# Designing a minibinder for a RelE family toxin

How can a small protein grip a surface that mixes acidic, basic and oily side chains with exposed backbone? Charges need partners, nonpolar groups need cover, and backbone that gives up water needs new hydrogen bonds. This is the problem posed by our target, a bacterial RelE family toxin from a toxin-antitoxin system.

Target sequence: MASDYELVEYADPEGRPFWELTTSPENSQFQKMMSDPKTKFTARKMINQISKIYDYGLKDVTGTSKLRCIEPKIGLYELKGFDGVNREMVYAICQGVDKIVLLFWFKGHQGSGNISKEIKRAKQLAVIAKQLLGS

Starting binder, 69 residues: MPLTAEERRAEFRRRYRRAKEFALENGLNPADIYLLRPRPSSPARAFVVDGYVIYGVDDDAVRIVRRRR

Predicted complex (target, then binder):
């Protein structure tokens, strides 16, 4: 399982790093979102949230409508965006401001609110991401 | 002599602005620029916008190369 994944390194507009967990750079959800007019504004807003974590610290940005702590023990967070119709959801590991790993992206379920499957997947991917980070 | 963290960020901001200028000169929207390390072994990050990669922003020569469509 871990052997099928790799981290792709990105940077925010200030040159500060973040990563994406993916099976290959060609399968990158982030790069697909940045290349699609329908999703690129949401992806840019997610980069802005990462910049805010760097600028203000994780504690100061957590609890907003766009950043939620899902499981503090493992540093699992939920980043949320809105594309005018649907909610874009990203789970990420945040181990301090300098170890932010995007795990996967999905559209929020309309009206259901049941994201337990997505949280379970995020927790599994978090283990892989932490192994690749070496923590 | 190594730059301080603040000096490195200031230098990076200048390079980012140069990348925005090159994007505009080529009819691309600079608001859509993001940065990635193309391969783990790459010595530098590249600026990417709308399927184009901007290389050499921190060197003497700057190149824009279209990514595969």
């Amino acid at each position: 399982m871990a052997s099928d994944y790799e981290l792709v390194e990105y940077a925010d507009p200030e040159g500060r790093p973040f990563w994406e967990l993916t099976t290959s750079p060609e399968n990158s959800q982030f790069q697909k979102m940045m290349s699609d007019p329908k999703t690129k504004f949401t992806a840019r807003k997610m980069i802005n949230q990462i910049s805010k974590i760097y600028d203000y610290g994780l504690k100061d940005v957590t609890g907003t409508s766009k950043l939620r702590c899902i499981e503090p023990k493992i540093g699992l967070y939920e980043l949320k965006g809105f594309d005018g119709v649907n909610r874009e959801m990203v789970y990420a590991i945040c181990q301090g401001v300098d170890k932010i790993v995007l795990l996967f992206w999905f559209k929020g379920h309309q009206g259901s609110g049941n994201i337990s499957k997505e949280i379970k997947r995020a927790k599994q991917l978090a283990v892989i991401a932490k192994q690749l980070l070496g923590s | 002599m190594p730059l301080t963290a603040e000096e490195r960020r200031a230098e990076f901001r200048r390079r980012y602005r140069r990348a925005k200028e090159f994007a505009l000169e080529n009819g691309l929207n600079p608001a859509d620029i993001y940065l990635l390390r193309p391969r783990p072994s790459s010595p530098a990050r590249a600026f990417v916008v709308d399927g184009y990669v901007i290389y050499g922003v921190d060197d003497d020569a700057v190149r824009i190369v279209r990514r595969r469509r």

All structures and binding outcomes here come from computation, not measurement. Each variant is made from the best design so far and compared with it. Target residues are always identified as such, and all others belong to the binder.

## Variant 1

F12, in the binder's first helix, rests against target P13, E14 and G15. What does F12->K do?

Prediction: The modelled interface deteriorates sharply, with no reliable placement of the binder, so F12 stays. Lysine could pair with a nearby acid, but it probably covers this loop less well than a flat ring.

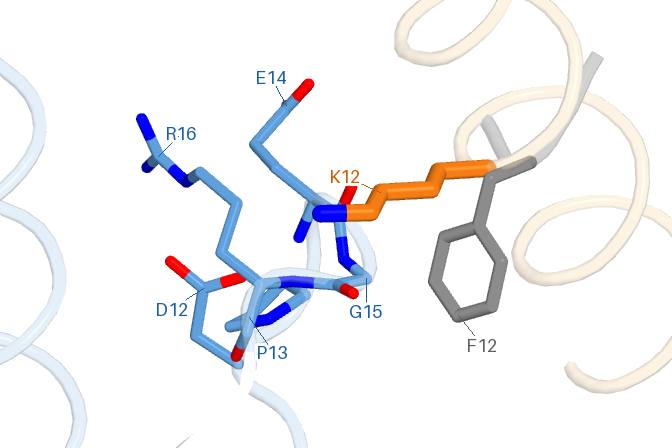
F12->K overlaid on the earlier pose, with the old side chain gray, the new one orange and target D12 through R16 blue. Dashes in these pictures mark polar contacts in a single prediction; the description keeps to bonds found in a majority of the models.

## Variant 2

Strand residues L35 and R37 make backbone hydrogen bonds with target A11 and E9, respectively. R37 and R45 form salt bridges to target E9, and R45 also reaches target A11 and G15. How does L35->M + R37->F + R45->S fare?

Prediction: It scores below the starting design and is dropped. Its pose is uncertain. Removing positive charge beside target E9 is a plausible cause, though the edits are not separated here.

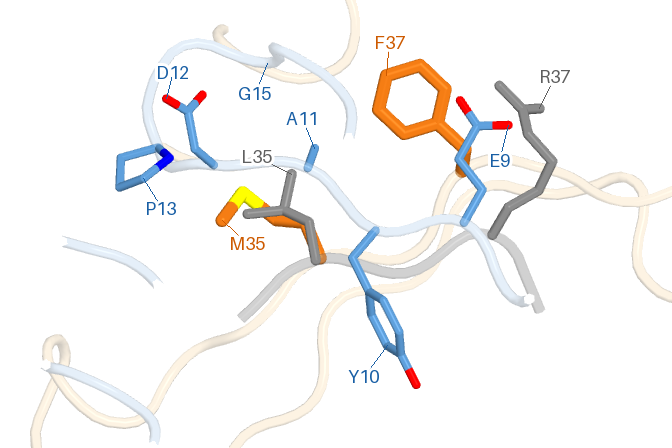
L35->M and R37->F near target E9, Y10 and A11.

## Variant 3

Helix residue Y16 touches target P13, while loop residue D32 forms salt bridges with target K40 and R44. What follows from Y16->F + D32->A?

Prediction: The variant comes out far behind, without a dependable pose, and is discarded. Alanine cannot pair with the basic patch, but losing the tyrosine hydroxyl may also matter.

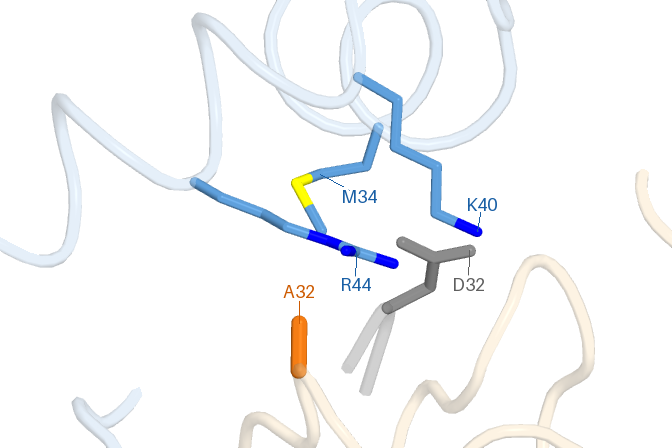
D32->A beside target M34, K40 and R44.

## Variant 4

The backbone of loop residue A31 hydrogen-bonds to target R44, and R68, in the tail, has no lasting target contact. What is the effect of A31->V + R68->K?

Prediction: The pair is predicted to impair binding severely and is not kept. No clear binding arrangement emerges. Branched valine may crowd the loop, although a contribution from the tail cannot be excluded.

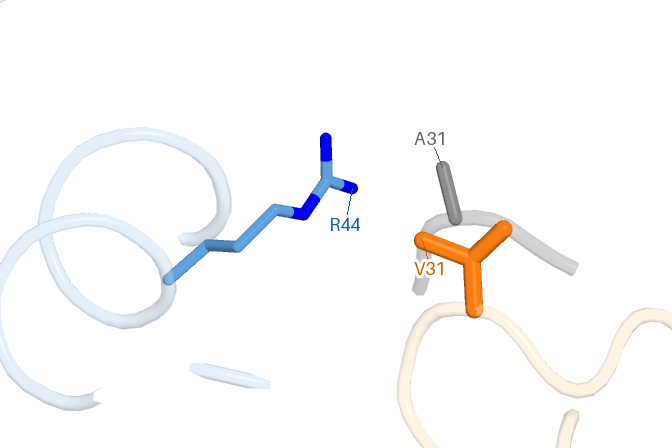
A31->V next to target R44.

## Variant 5

D32 pairs with target K40 and R44. What happens with D32->T alone?

Prediction: The modelled interface deteriorates and the pose becomes uncertain, so D32 remains. Threonine is polar but neutral, which suggests that this patch prefers a negative charge, consistent with variant 3.

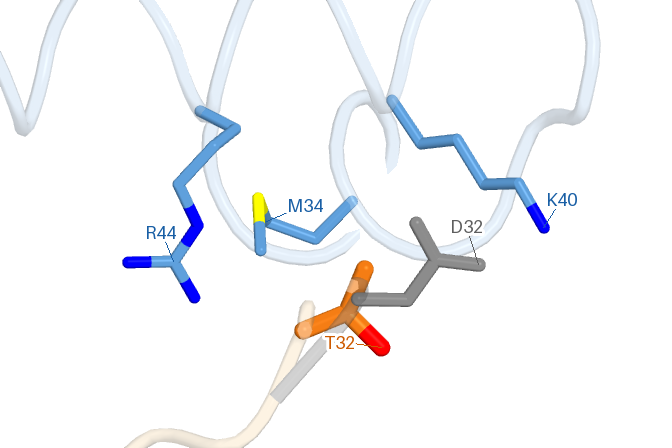
D32->T with target M34, K40 and R44.

## Variant 6

F12 covers target P13 through G15. R45, on the second strand, pairs with target E9, touches target A11 and hydrogen-bonds to the backbone of target G15. Where does F12->R + R45->V land?

Prediction: It lands behind the starting design, with no trustworthy pose, and is set aside. Either the lost ring or the lost polar contacts of R45 could be responsible.

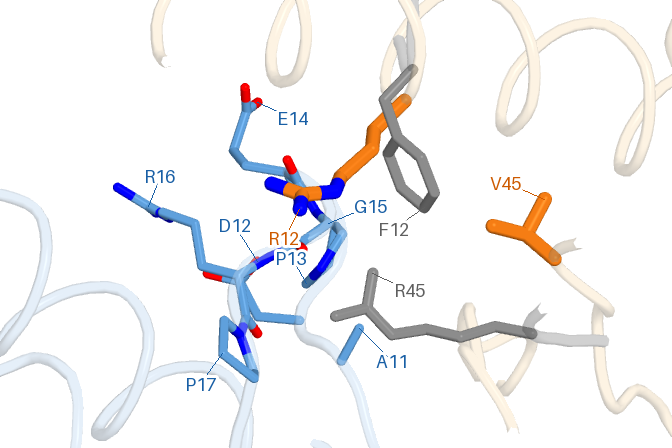
F12->R + R45->V overlaid on the earlier pose, beside target A11 through P17.

## Variant 7

Helix residue R9 pairs with target E14 and lies against target R16. On the first strand, Y34 nestles among target Y10, F30, Q31 and M34, and L36 touches target Y10. What comes of R9->Y + Y34->I + L36->R?

Prediction: This combination scores far below the starting design and is dropped. The binder cannot be placed reliably, and with both helix and strand altered, no single edit can be blamed.

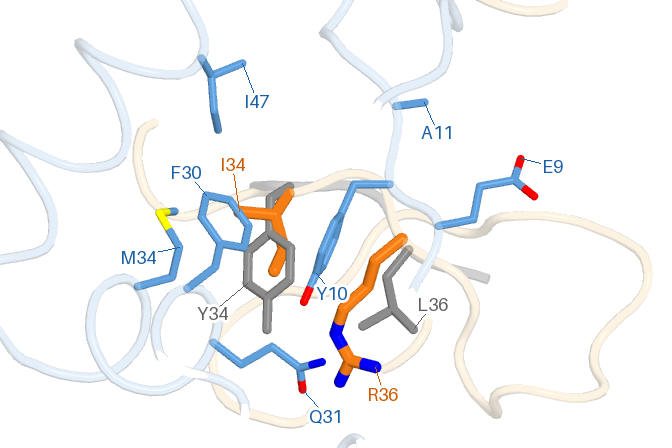
Y34->I and L36->R overlaid on the earlier pose, near target Y10, F30, Q31 and M34.

## Variant 8

Y34 sits in the largely nonpolar patch formed by target Y10, F30, Q31 and M34. How does Y34->L do by itself?

Prediction: Binding is predicted to suffer greatly, and no firm pose appears, so Y34 stays. In this design, the smaller leucine may be unable to replace the reach of tyrosine.

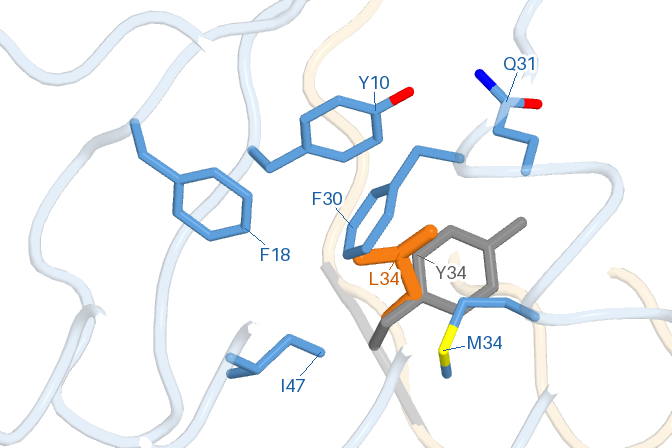
Y34->L among target Y10, F30, Q31 and M34.

## Variant 9

Y34 and L36 both lean on target Y10, from the same face of their strand. What does Y34->I + L36->R bring?

Prediction: The modelled interface deteriorates badly, leaving the pose unresolved, and neither edit is kept. These strand edits therefore suffice for a large loss without R9->Y, perhaps by disturbing the packing around target Y10.

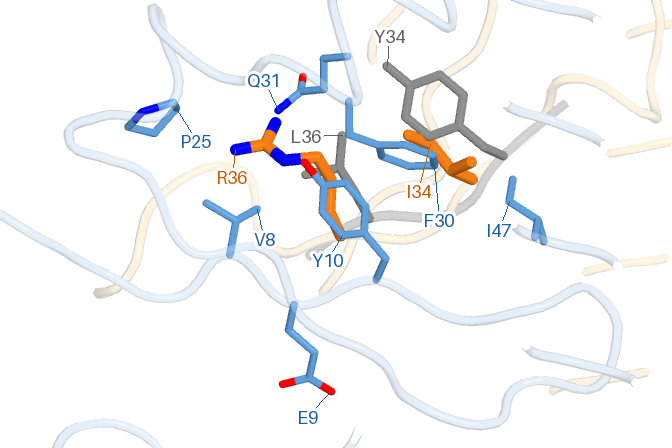
Y34->I + L36->R near target V8, Y10, F30 and Q31.

## Variant 10

R37 holds target E9 through backbone hydrogen bonding, packing and a salt bridge. What is the result of R37->S?

Prediction: It scores below the starting design, with an uncertain pose, so R37 is retained. Serine has the same backbone groups, so the loss probably reflects arginine's charge and length.

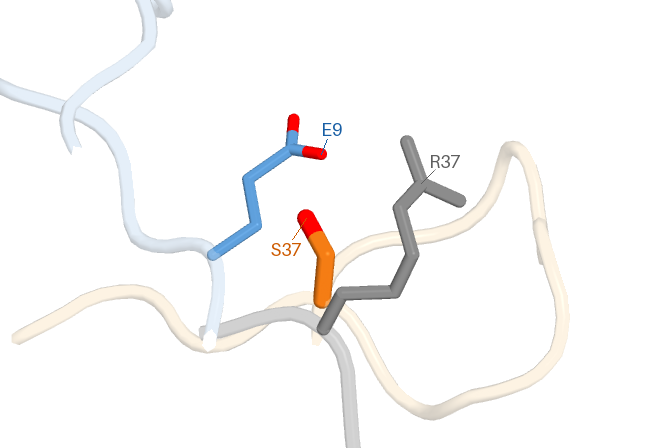
R37->S opposite target E9.

## Variant 11

R9 contacts target E14 and R16, loop residue L28 has no persistent target contact, and Y34 occupies the patch around target F30. How does R9->Y + L28->E + Y34->I compare?

Prediction: It falls far behind, lacks a credible pose and is discarded. Every replacement of Y34 so far accompanies a large loss, making that edit a suspect, though it is not isolated here.

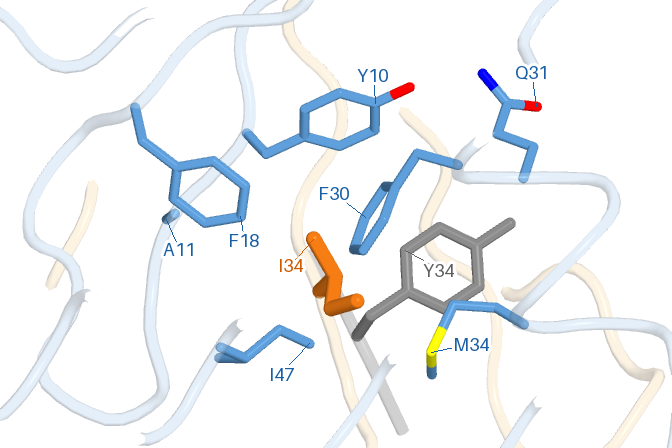
Y34->I surrounded by target Y10, F30, Q31 and M34.

## Variant 12

P38 lies in the loop just after the first strand and makes no consistent contact with the target. What does P38->L change?

Prediction: It is predicted to improve binding, and this variant becomes the best design so far. L38 has no consistent target contact either, so the contacts do not explain the gain. Removing proline might relax the backbone next to R37.

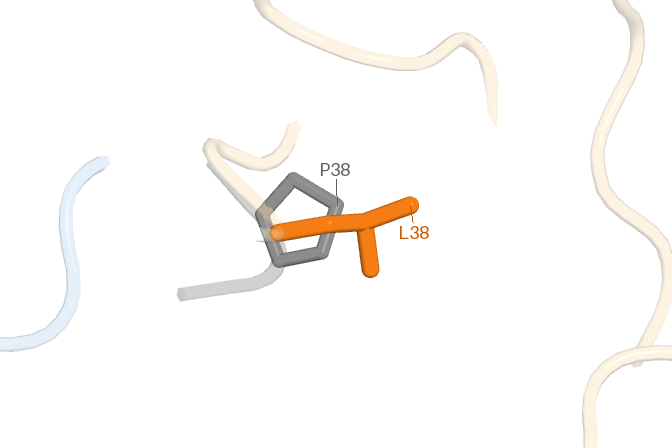
P38->L, with no target residue near enough to be drawn.

## Variant 13

Strand residue I33 only grazes target M34. R37 and R45 pair with target E9, and R45 also meets target A11 and G15. What happens with I33->H + R37->Y + R45->W?

Prediction: The variant scores far below the best design so far, has no settled pose and is dropped. As in variants 2, 6 and 10, target E9 loses arginine partnership, a likely cost that the bulky rings may compound.

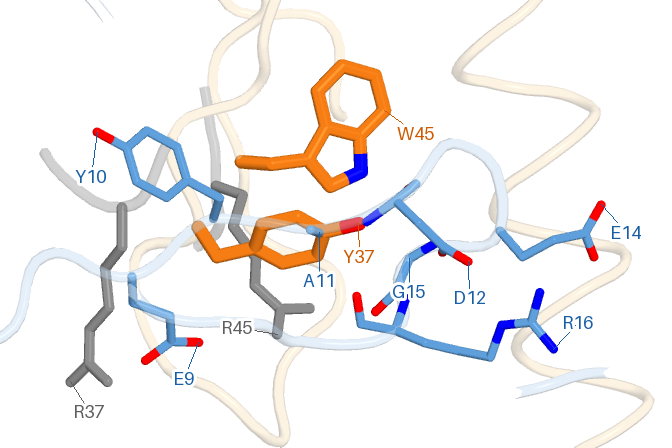
R37->Y and R45->W overlaid on the earlier pose, near target E9, A11 and G15.

## Variant 14

R9 pairs with target E14 but sits close to the like charge of target R16. L36 touches target Y10, and loop residue Y52 has no regular target contact. What is the effect of R9->Y + L36->R + Y52->P?

Prediction: The modelled interface improves greatly, and all three edits are carried forward. The binder shifts, with Y9 lying against target G15, R16 and P17, and R36 against target V8 and Y10. F12 moves from target P13 and E14 to target E9 and A11. R13 trades its salt bridge with target E14 for a hydrogen bond to that residue's backbone.

Tyrosine plausibly relieves charge repulsion while covering the loop, and proline may stiffen a turn, but the credit cannot be divided. R9->Y and L36->R also appear in variant 7, there with Y34->I and without the edits at 38 and 52, so their company evidently matters.

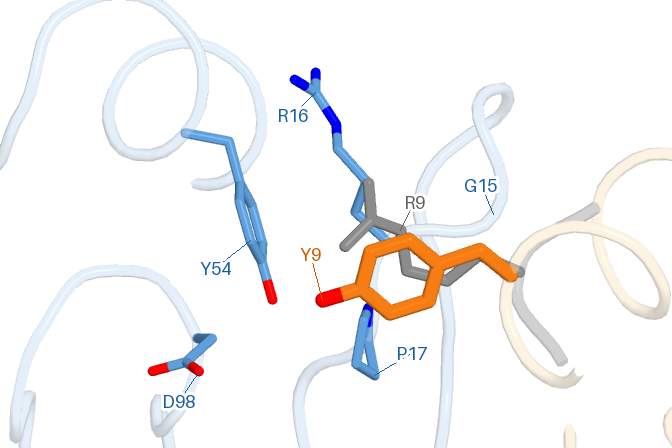
R9->Y near target G15, R16 and P17, with the old binder overlaid on the new pose.

## Variant 15

Helix residue R8 now forms a salt bridge with target E9, while R66, on the fourth strand, just brushes target S35. How does R8->W + R66->H fare?

Prediction: It comes out far behind, with the binder's position in doubt, so both arginines stay. Taking another positive partner from target E9 seems the likelier cause, but neither edit is tested alone.

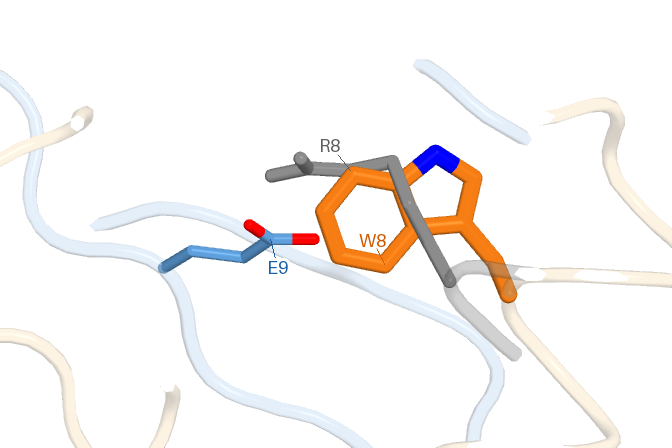
R8->W overlaid on the earlier pose, beside target E9.

## Variant 16

F12 now rests on target E9, A11 and G15. What does adding a hydroxyl through F12->Y do?

Prediction: The variant scores about level, and F12 is kept. Y12 preserves the packing and hydrogen-bonds to target E9. R36 gains packing and a hydrogen bond with target Q31, while Y34 loses its hydrogen bond there and R39 loses a salt bridge to target E6. The gains and losses may simply cancel.

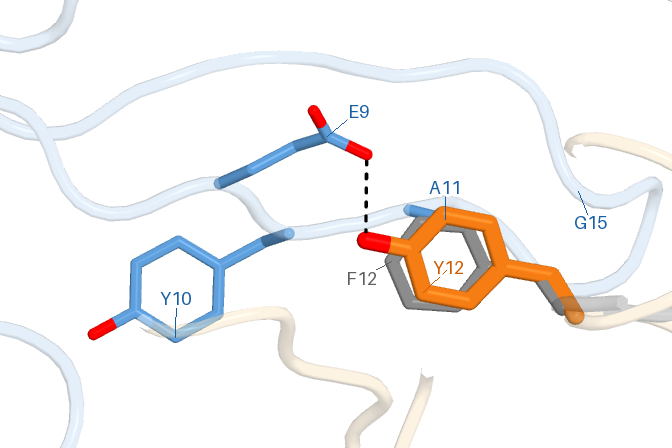
F12->Y with target E9, Y10, A11 and G15.

## Variant 17

Y34 now hydrogen-bonds to target Q31 and lies against target Q31 and M34. V49, on the second strand, touches target S35. What follows from Y34->L + V49->I?

Prediction: The pair scores above the best design so far, and both edits are adopted. L34 settles against target Y10 and F30, I49 reaches target M34 as well as target S35, and R36 hydrogen-bonds to target Q31.

Recall that Y34->L alone scores far below the start in variant 8. Here I49 and R36 appear to take over tyrosine's contacts, which may free leucine to fit the aromatic patch. The shifted pose could also contribute, so neither edit earns the credit alone.

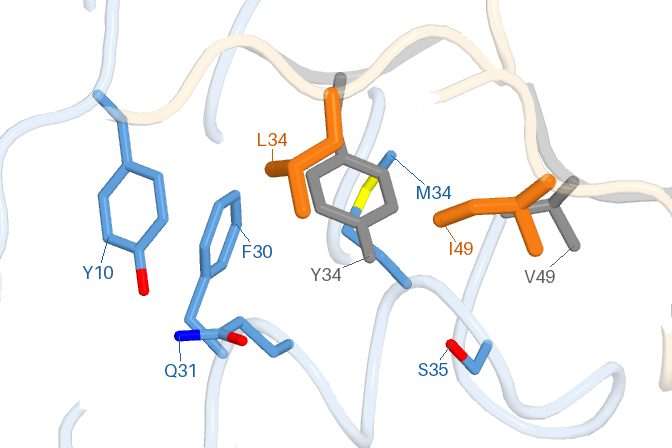
Y34->L + V49->I beside target Y10, F30, Q31, M34 and S35.

## Variant 18

L38 now lies against target P25 and E26, and loop residue G51 makes only glancing contact with target S35. What does L38->Y + G51->L do?

Prediction: The modelled interface deteriorates steeply, no reliable pose remains, and the edits are dropped. Tyrosine may be too bulky here, or the turn may need the flexibility of glycine.

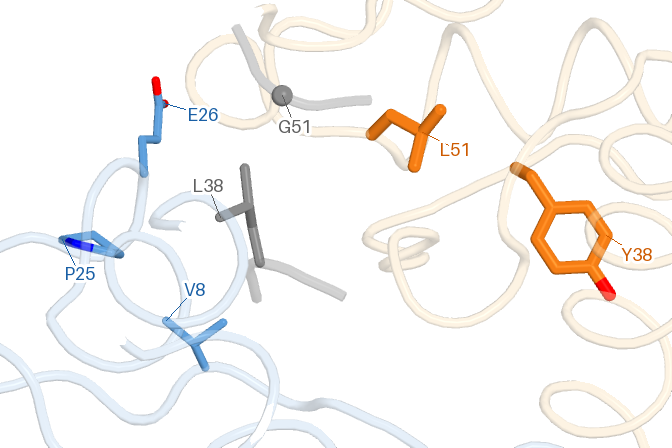
L38->Y + G51->L overlaid on the earlier pose, with target V8, P25 and E26.

## The final design and what the target wants

The best design overall is variant 17, which carries R9->Y + Y34->L + L36->R + P38->L + V49->I + Y52->P. It comes out far ahead of the start in the prediction, and its interface is modelled with confidence.

Final sequence: MPLTAEERYAEFRRRYRRAKEFALENGLNPADILLRRLRPSSPARAFVIDGPVIYGVDDDAVRIVRRRR

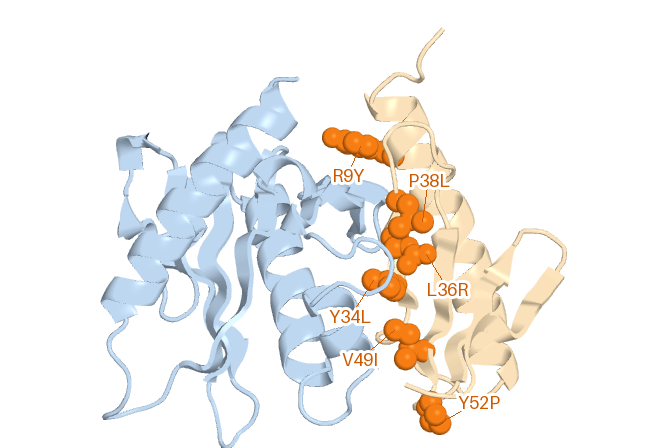
The final complex, with the target pale blue, the binder pale orange and side chains that differ from the start as orange spheres.

The predictions favor a binder strand that pairs with the backbone of target E9, with arginines around that acid. R37 has the most direct support, and every variant that removes R8 or R45 also falls behind. Near target R44, they favor the negative charge of D32 and, less certainly, a small residue at 31.

Along target A11 through P17, the predictions favor aromatic rings: tyrosine at 9 and 16, and phenylalanine or tyrosine at 12. Position 34 calls for nonpolar bulk, supplied by tyrosine in the starting design or by leucine once R36 and I49 cover target Q31 and M34. Leucine is preferred to proline at 38, where it ends up against target P25 and E26.

The predictions argue against a positive charge at 12, a neutral residue at 32, and stripping arginines from around target E9. They also disfavor isoleucine at 34 and added bulk at 38 and 51, although those edits are seen only in combinations.